The target is an SRPBCC domain-containing protein from Nitrosopumilus sp.

Target sequence: MPEILHRIFIEADPETIYKAITTEQGLKSWWTTDVKVEPKEGTISRFGFPGHTTVFHMHIDKLIPNKSVQWTCQGEDDEWKNTKIAFDIKSLENNQSSLTFRHEKWNSTEGYFADCNTTWGHLMVLLKQCAEGKGSEPYFHD

Starting antibody Fv, numbered sequentially along each chain: VH: QVQLQESGPGLVAPSQSLSITCTVSGFSHTKANSNWVRQPPGKGLEWLGMINYDGNLAYNSALKSRLSISKDNSKSQVFLKMNSLHTDDTARYYCARESASSSVYWGQGTTLTVSS VL: DIVLTQSPASLSASVGETVTITCRASGNIYNRLAWYQQKQGKSPQLLVYYADDLVDGVPSRFSGSGSGTQYSLKINSLQPEDFGSYYCQHVSRRSLTFGGGTKLEIK

Predicted starting complex, target first:
Amino acid sequence: MPEILHRIFIEADPETIYKAITTEQGLKSWWTTDVKVEPKEGTISRFGFPGHTTVFHMHIDKLIPNKSVQWTCQGEDDEWKNTKIAFDIKSLENNQSSLTFRHEKWNSTEGYFADCNTTWGHLMVLLKQCAEGKGSEPYFHD
Amino acid sequence: QVQLQESGPGLVAPSQSLSITCTVSGFSHTKANSNWVRQPPGKGLEWLGMINYDGNLAYNSALKSRLSISKDNSKSQVFLKMNSLHTDDTARYYCARESASSSVYWGQGTTLTVSS
Amino acid sequence: DIVLTQSPASLSASVGETVTITCRASGNIYNRLAWYQQKQGKSPQLLVYYADDLVDGVPSRFSGSGSGTQYSLKINSLQPEDFGSYYCQHVSRRSLTFGGGTKLEIK
Repeated sequence: MPEILHRIFIEADPETIYKAITTEQGLKSWWTTDVKVEPKEGTISRFGFPGHTTVFHMHIDKLIPNKSVQWTCQGEDDEWKNTKIAFDIKSLENNQSSLTFRHEKWNSTEGYFADCNTTWGHLMVLLKQCAEGKGSEPYFHD
Repeated sequence: QVQLQESGPGLVAPSQSLSITCTVSGFSHTKANSNWVRQPPGKGLEWLGMINYDGNLAYNSALKSRLSISKDNSKSQVFLKMNSLHTDDTARYYCARESASSSVYWGQGTTLTVSS
Repeated sequence: DIVLTQSPASLSASVGETVTITCRASGNIYNRLAWYQQKQGKSPQLLVYYADDLVDGVPSRFSGSGSGTQYSLKINSLQPEDFGSYYCQHVSRRSLTFGGGTKLEIK
């Protein structure tokens, strides 16, 4: 099954990166201002985007502190339904970490796959900037 | 605060063209969808078209051959052009801006009358 | 393209009553449905998105529900400021459509 894969290198410790991708405040700093999340396995996070009926619900499958975050995308019949989003964090030398991002289990590369691949690339750059203390505004905001 | 203001010609003869400008003011970002919607007197809302945050266009299929939407981000403006006007095109024309799922900003609209 | 059939077209009710407006889609729209309120002479205002998500600041007496092809807006304990027109709206990546509207009038 097709997957989107990005890797970035971030001058921040794993805890800073983990908080950026698990907390409501963290997610609002780089992705979208319309976020509702409880950072606990088994809960459903909600993310809103332009188009006001464009909302994604993410089941939090796995939270390994400072190492791993995994979500399953929910909904009845969307290109994202049953796809998985995964973040893997590794500590590196010289005060640097790597973040590997996957959006996997797509049914097809047609439709929004290529568009999402491009947008995820931009989002990873914003996530890096926020985790390094150089952030400005999330990609989607008022 | 974000504000939208439509400006257009007000009165146009049949068979002529309409150009309406939506100007966005206040603190806003470019990652938003811009929509055009019209409402004939005493009738419901009709979507005309959209330019999304990526610049992709979509139009009401019944009107597509007569519509053109564009934007100028440097001036914070979105444009609607409609050709071959009929008296049935008489309506209030709105622009609307969607930046997050719960955040939608509407202009007050501008009235177009198509009459000889 | 998706067609939205909204009913009733008009409705009279008294303050304090509970009313329900329905919206039926010609095909599955996967909860991509919004509800708007438009007071006379004013621009539309978003009330509900994604079928049942209430916009911040909208009174809790408003609620959306439904799935698939059938959706509803319910207004509990109607207030004087709730009178006006209501529209359902579907959004997809290529189109946006409105229902025909429901005019809610004071009895």

Every structure and every change in binding described here is a computer prediction, not a measurement.

## VH E98A and A100L

What happens when CDR-H3 takes the swaps VH E98A and A100L? Predicted affinity increases. VH A100 only grazed the target, whereas leucine packs against target T33, D34, F49, F140, H141 and D142. At VH 98, alanine keeps the contact with target G51 but loses glutamate's hydrogen bond to target H52. Burying more nonpolar surface plausibly outweighs that loss, though neither swap is tested alone. This design becomes the template, the base for further swaps.

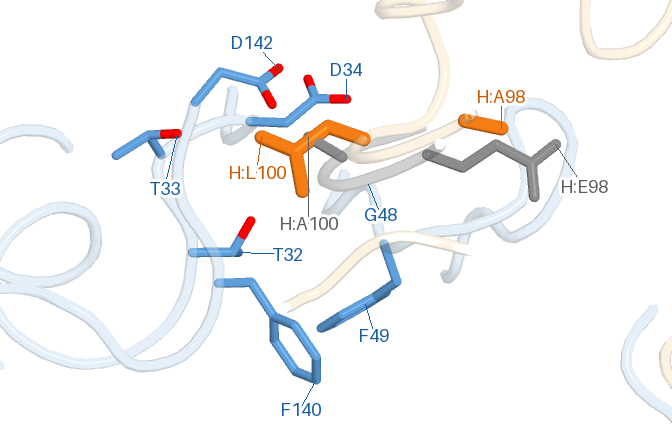
VH A100L and E98A are shown near target T33, D34, F49, F140 and D142, with old side chains gray, new ones orange and target residues blue. Throughout, dashed lines are the polar contacts of just the one model drawn; the text counts only contacts that most of the models share.

## VH L100P and VL Y50R

How does the template respond to VH L100P with VL Y50R? The predicted effect is strongly negative, so neither is kept. The leucine lay against target F49, F140 and their neighbors, and the tyrosine against target V55 and H57. The new complex cannot be placed reliably. Proline may distort the loop, or arginine may bring charge to a surface better suited to a neutral group.

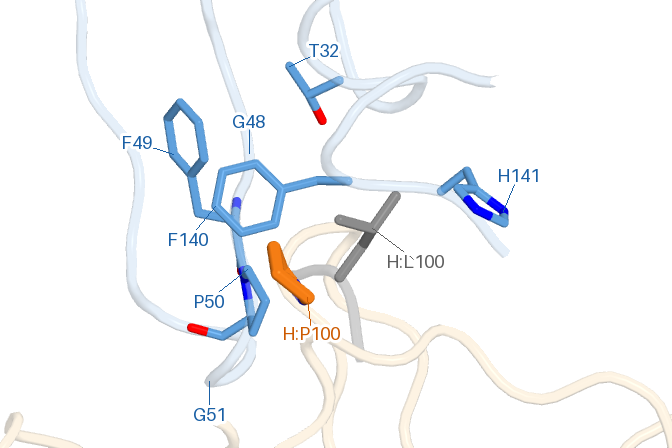
VH L100P is overlaid on the template's pose beside target F49, P50, F140 and H141.

## VH Y53R

What does VH Y53R do in CDR-H2? Predicted affinity is far lower, and the template stands. The tyrosine rested on target P50 and F140, both natural partners for an aromatic ring. Where arginine would sit is uncertain, but a flexible, charged side chain is probably a poor match for these nonpolar rings.

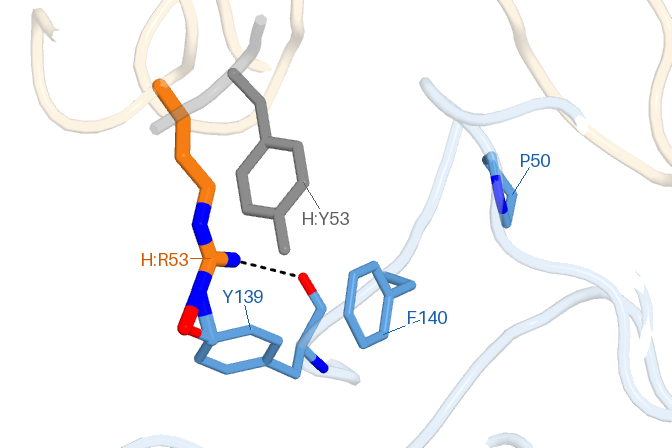
VH Y53R is shown with target P50, Y139 and F140.

## VL Y49R

And a swap in the framework, VL Y49R? It is predicted to destabilize the complex severely and is dropped. The tyrosine hydrogen-bonded to target R46 and leaned on target H52. No dependable structure emerges for this design, but replacing an arginine's hydrogen-bond partner with another positive charge could well cause repulsion.

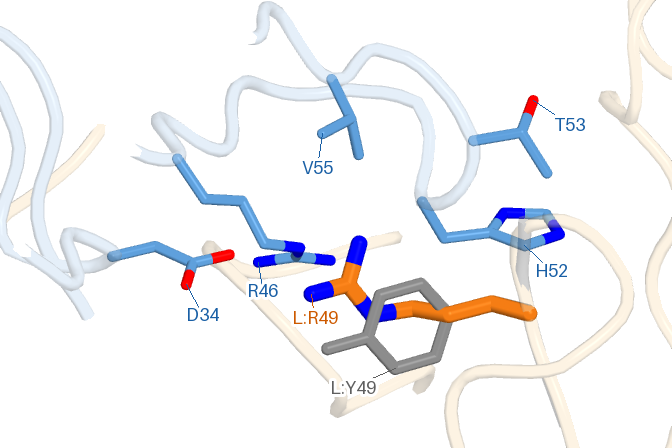
VL Y49R is laid onto the template's pose near target R46, H52 and V55.

## VL Y30P

What follows from putting proline into CDR-L1 with VL Y30P? Predicted affinity is higher, and this becomes the template. Proline touches target E76, as tyrosine did. Elsewhere, VL R32 gains a hydrogen bond to the backbone of target T53, while VH L100 loses contact with target T33. Because proline restricts the backbone, it may hold the loop in a shape that helps VL R32 reach its partner.

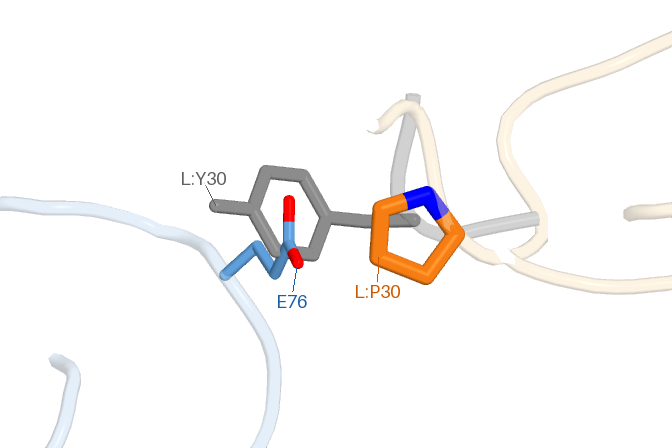
VL Y30P is shown beside target E76, with the previous binder laid onto the new pose.

## VH L100A and VL S92D

Suppose VH L100A restores the original alanine, alongside VL S92D: which way does binding move? Predicted affinity decreases, and the template is unchanged. Alanine still reaches target F140 and H141, but the packing with target F49 and P50 and the backbone hydrogen bond to target D142 disappear. Among other shifts, VH K31 loses its hydrogen bond to target Y139, while VH N33 gains contact with target P50. VL 92 only brushes target T53 as either residue, so the missing leucine is the likelier cause, though this is not isolated.

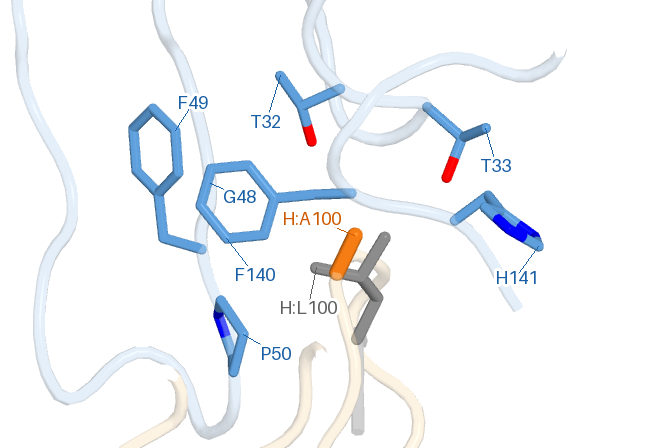
VH L100A is shown among target F49, P50, F140 and H141.

## VH Y53R and L100I

What if VH Y53R is combined with VH L100I? The pair is predicted to be very damaging and is discarded. The template's tyrosine and leucine both contact target P50 and F140, while the placement of their replacements is unresolved. Since VH Y53R alone already carries a large penalty, we learn little about isoleucine.

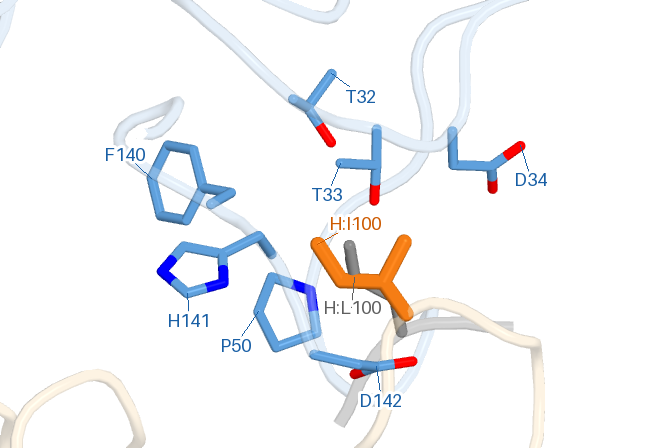
VH L100I is shown with target T33, D34, P50, F140, H141 and D142.

## VL N28H and R93V

How do VL N28H in CDR-L1 and R93V in CDR-L3 fare together? Predicted affinity decreases sharply, so the template stays. VL N28 had no lasting contact, whereas VL R93 lay against target Y112. Short, branched valine may fail to reach that ring, but with paired swaps and no trustworthy pose, this remains an inference.

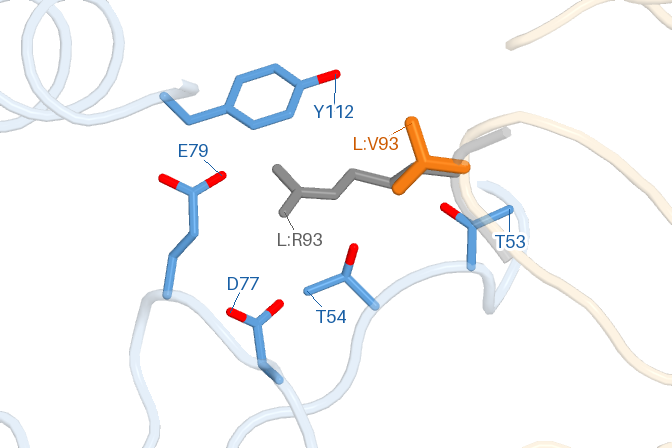
VL R93V is overlaid on the template's pose near target T53, D77, E79 and Y112.

## VH K31I and L100Y

What comes of VH K31I with VH L100Y? They are predicted to destabilize the complex greatly, and both are left behind. The lysine hydrogen-bonded to the backbone of target Y139 and lay along target Y139 and F140. An isoleucine side chain cannot donate a hydrogen bond, and tyrosine may crowd leucine's place by target F49 and F140. The modelled complex is too uncertain to decide between these explanations.

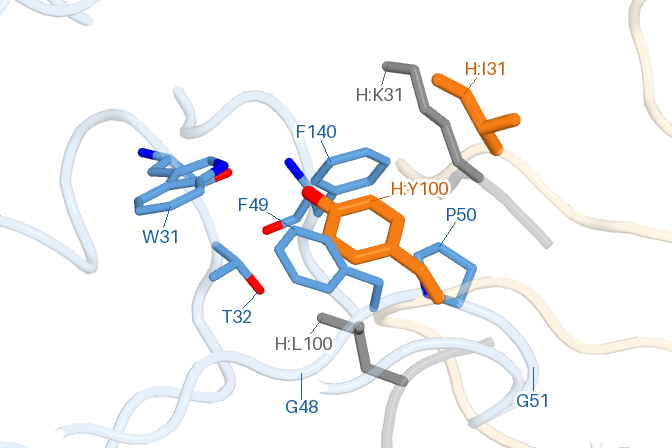
VH L100Y and K31I are laid onto the template's pose near target F49, P50 and F140.

## VL Y50S and R94E

Where do VL Y50S and R94E take the design? The predicted effect is negative, and neither is retained. In the template, the tyrosine covers target R46, G48, H52 and V55. Serine trades that coverage for a hydrogen bond to the backbone of target T53. VL D53 also loses its salt bridge to target K36, and VH L100 its contact with target P50. VL 94 hardly meets target Y112 before or after. Lost packing is a reasonable explanation, although the charge reversal may contribute.

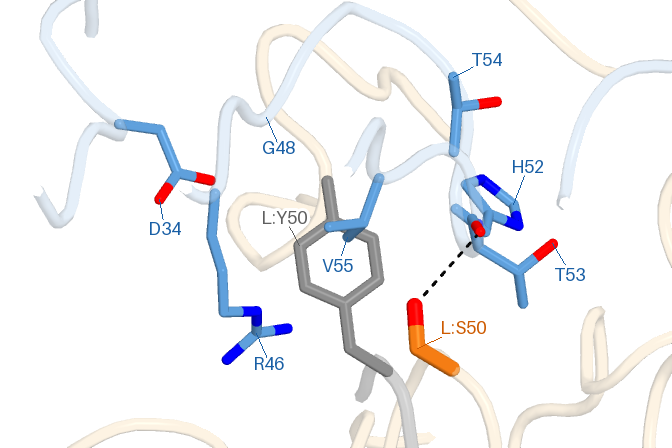
VL Y50S is shown with target R46, G48, H52, T53 and V55.

## VH N52T and VL Y50M

What about VL Y50M, paired with VH N52T? This is predicted to be advantageous, and both swaps enter the template. Of tyrosine's partners, methionine keeps only target V55, and VH 52 makes no steady contact in either form. The gains appear elsewhere: VH N33 now packs against target P50 and hydrogen-bonds to target T53, which VH M50 also reaches. The Fv may settle differently against the target, but the local contacts do not reveal which swap is responsible.

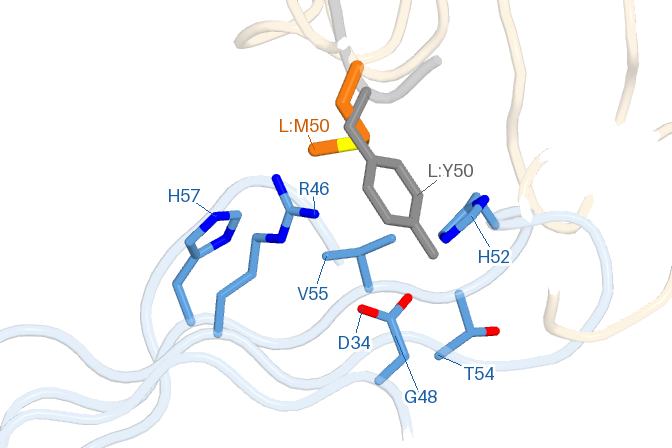
VL Y50M is shown near target R46, H52, V55 and H57.

## VH S102R

Does VH S102R in CDR-H3 change anything? Predicted affinity is much lower, so serine stays. It had no persistent contact with the target, and the new design yields no reliable arrangement, so contacts do not explain this result. Arginine's bulk or charge might disturb the loop.

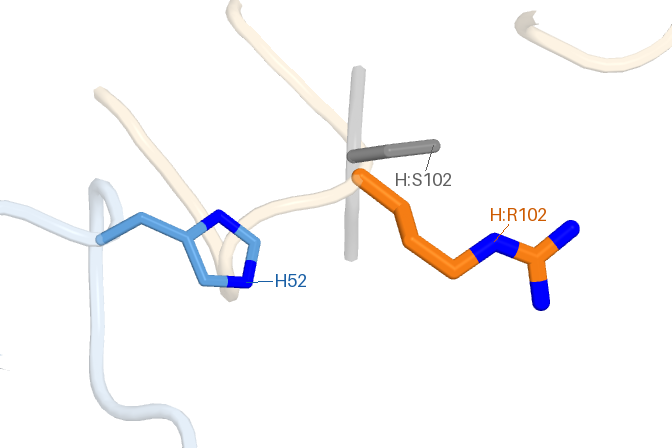
VH S102R is overlaid on the template's pose beside target H52.

## VH M50S

What is the effect of shortening a CDR-H2 side chain with VH M50S? It is predicted to be highly damaging, and the template keeps methionine, which rests against target T53. The new geometry is unclear, but small, polar serine probably leaves a gap there or gives the neighboring loops less support.

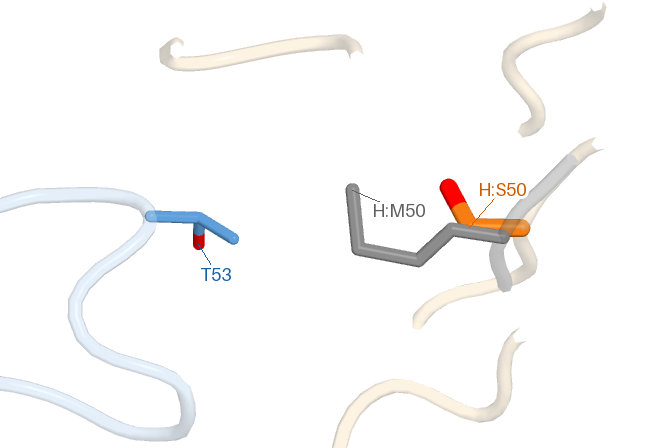
VH M50S is laid onto the template's pose next to target T53.

## VH Y53F and L100F

How does phenylalanine do in VH Y53F and L100F? Predicted affinity decreases steeply, and the swaps are set aside. The tyrosine met target P50 and F140, while the leucine fitted among target T33, D34, F49, F140 and H141. Without a credible new pose, we can only infer that a rigid ring fits poorly at VH 100, or that the hydroxyl at VH 53 matters in a way its contacts do not show.

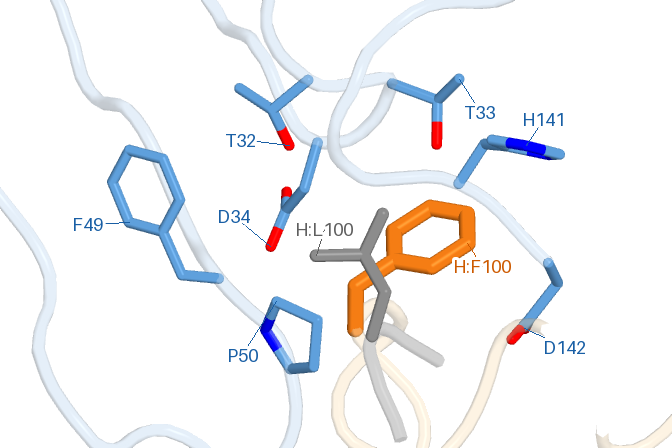
VH L100F is shown with target T33, D34, F49, H141 and D142.

## What does this target want from a binder?

The best design carries VH N52T, E98A and A100L with VL Y30P and Y50M. Its predicted affinity is far higher than that of the starting Fv, and its interface is modelled with moderate confidence.

Final sequence: VH: QVQLQESGPGLVAPSQSLSITCTVSGFSHTKANSNWVRQPPGKGLEWLGMITYDGNLAYNSALKSRLSISKDNSKSQVFLKMNSLHTDDTARYYCARASLSSSVYWGQGTTLTVSS VL: DIVLTQSPASLSASVGETVTITCRASGNIPNRLAWYQQKQGKSPQLLVYMADDLVDGVPSRFSGSGSGTQYSLKINSLQPEDFGSYYCQHVSRRSLTFGGGTKLEIK

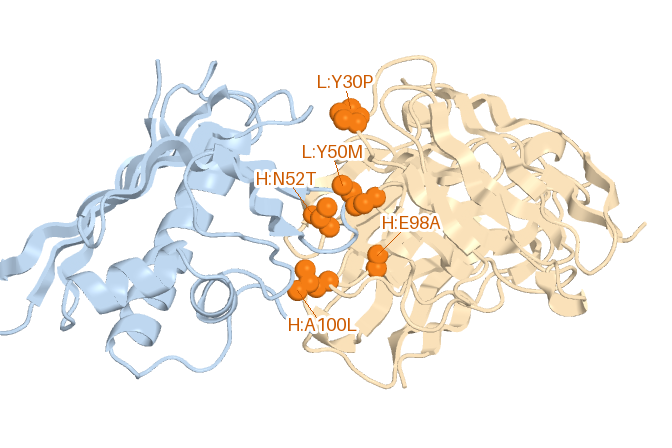
The whole final complex is shown with the target in pale blue, the binder in pale orange and the side chains that differ from the start as orange spheres.

The predictions favor nonpolar packing around target F49, P50 and F140, supplied by leucine at VH 100 and tyrosine at VH 53. Hydrogen bonds surround this patch, from VH K31 to the backbone of target Y139 and from VH S99, L100 and S101 to target D142. Target T53 is met by polar VH N33 and the long, nonpolar VH M50.

On VL, they favor proline at 30 beside target E76, tyrosine at 49 against target H52 and, in company with VH N52T, methionine at 50 against target V55. Complementary charges complete the modelled interface: VL D53 pairs with target K36 and R46, VL R93 with target D77 and E79, and VL R94 with target E79.

The predictions argue most directly against arginine at VH 53, VH 102 or VL 49, and against serine at VH 50. With less certainty, because those swaps came in pairs, they also disfavor alanine, proline or aromatic rings at VH 100, serine or arginine at VL 50, and giving up VH K31, VL R93 or VL R94.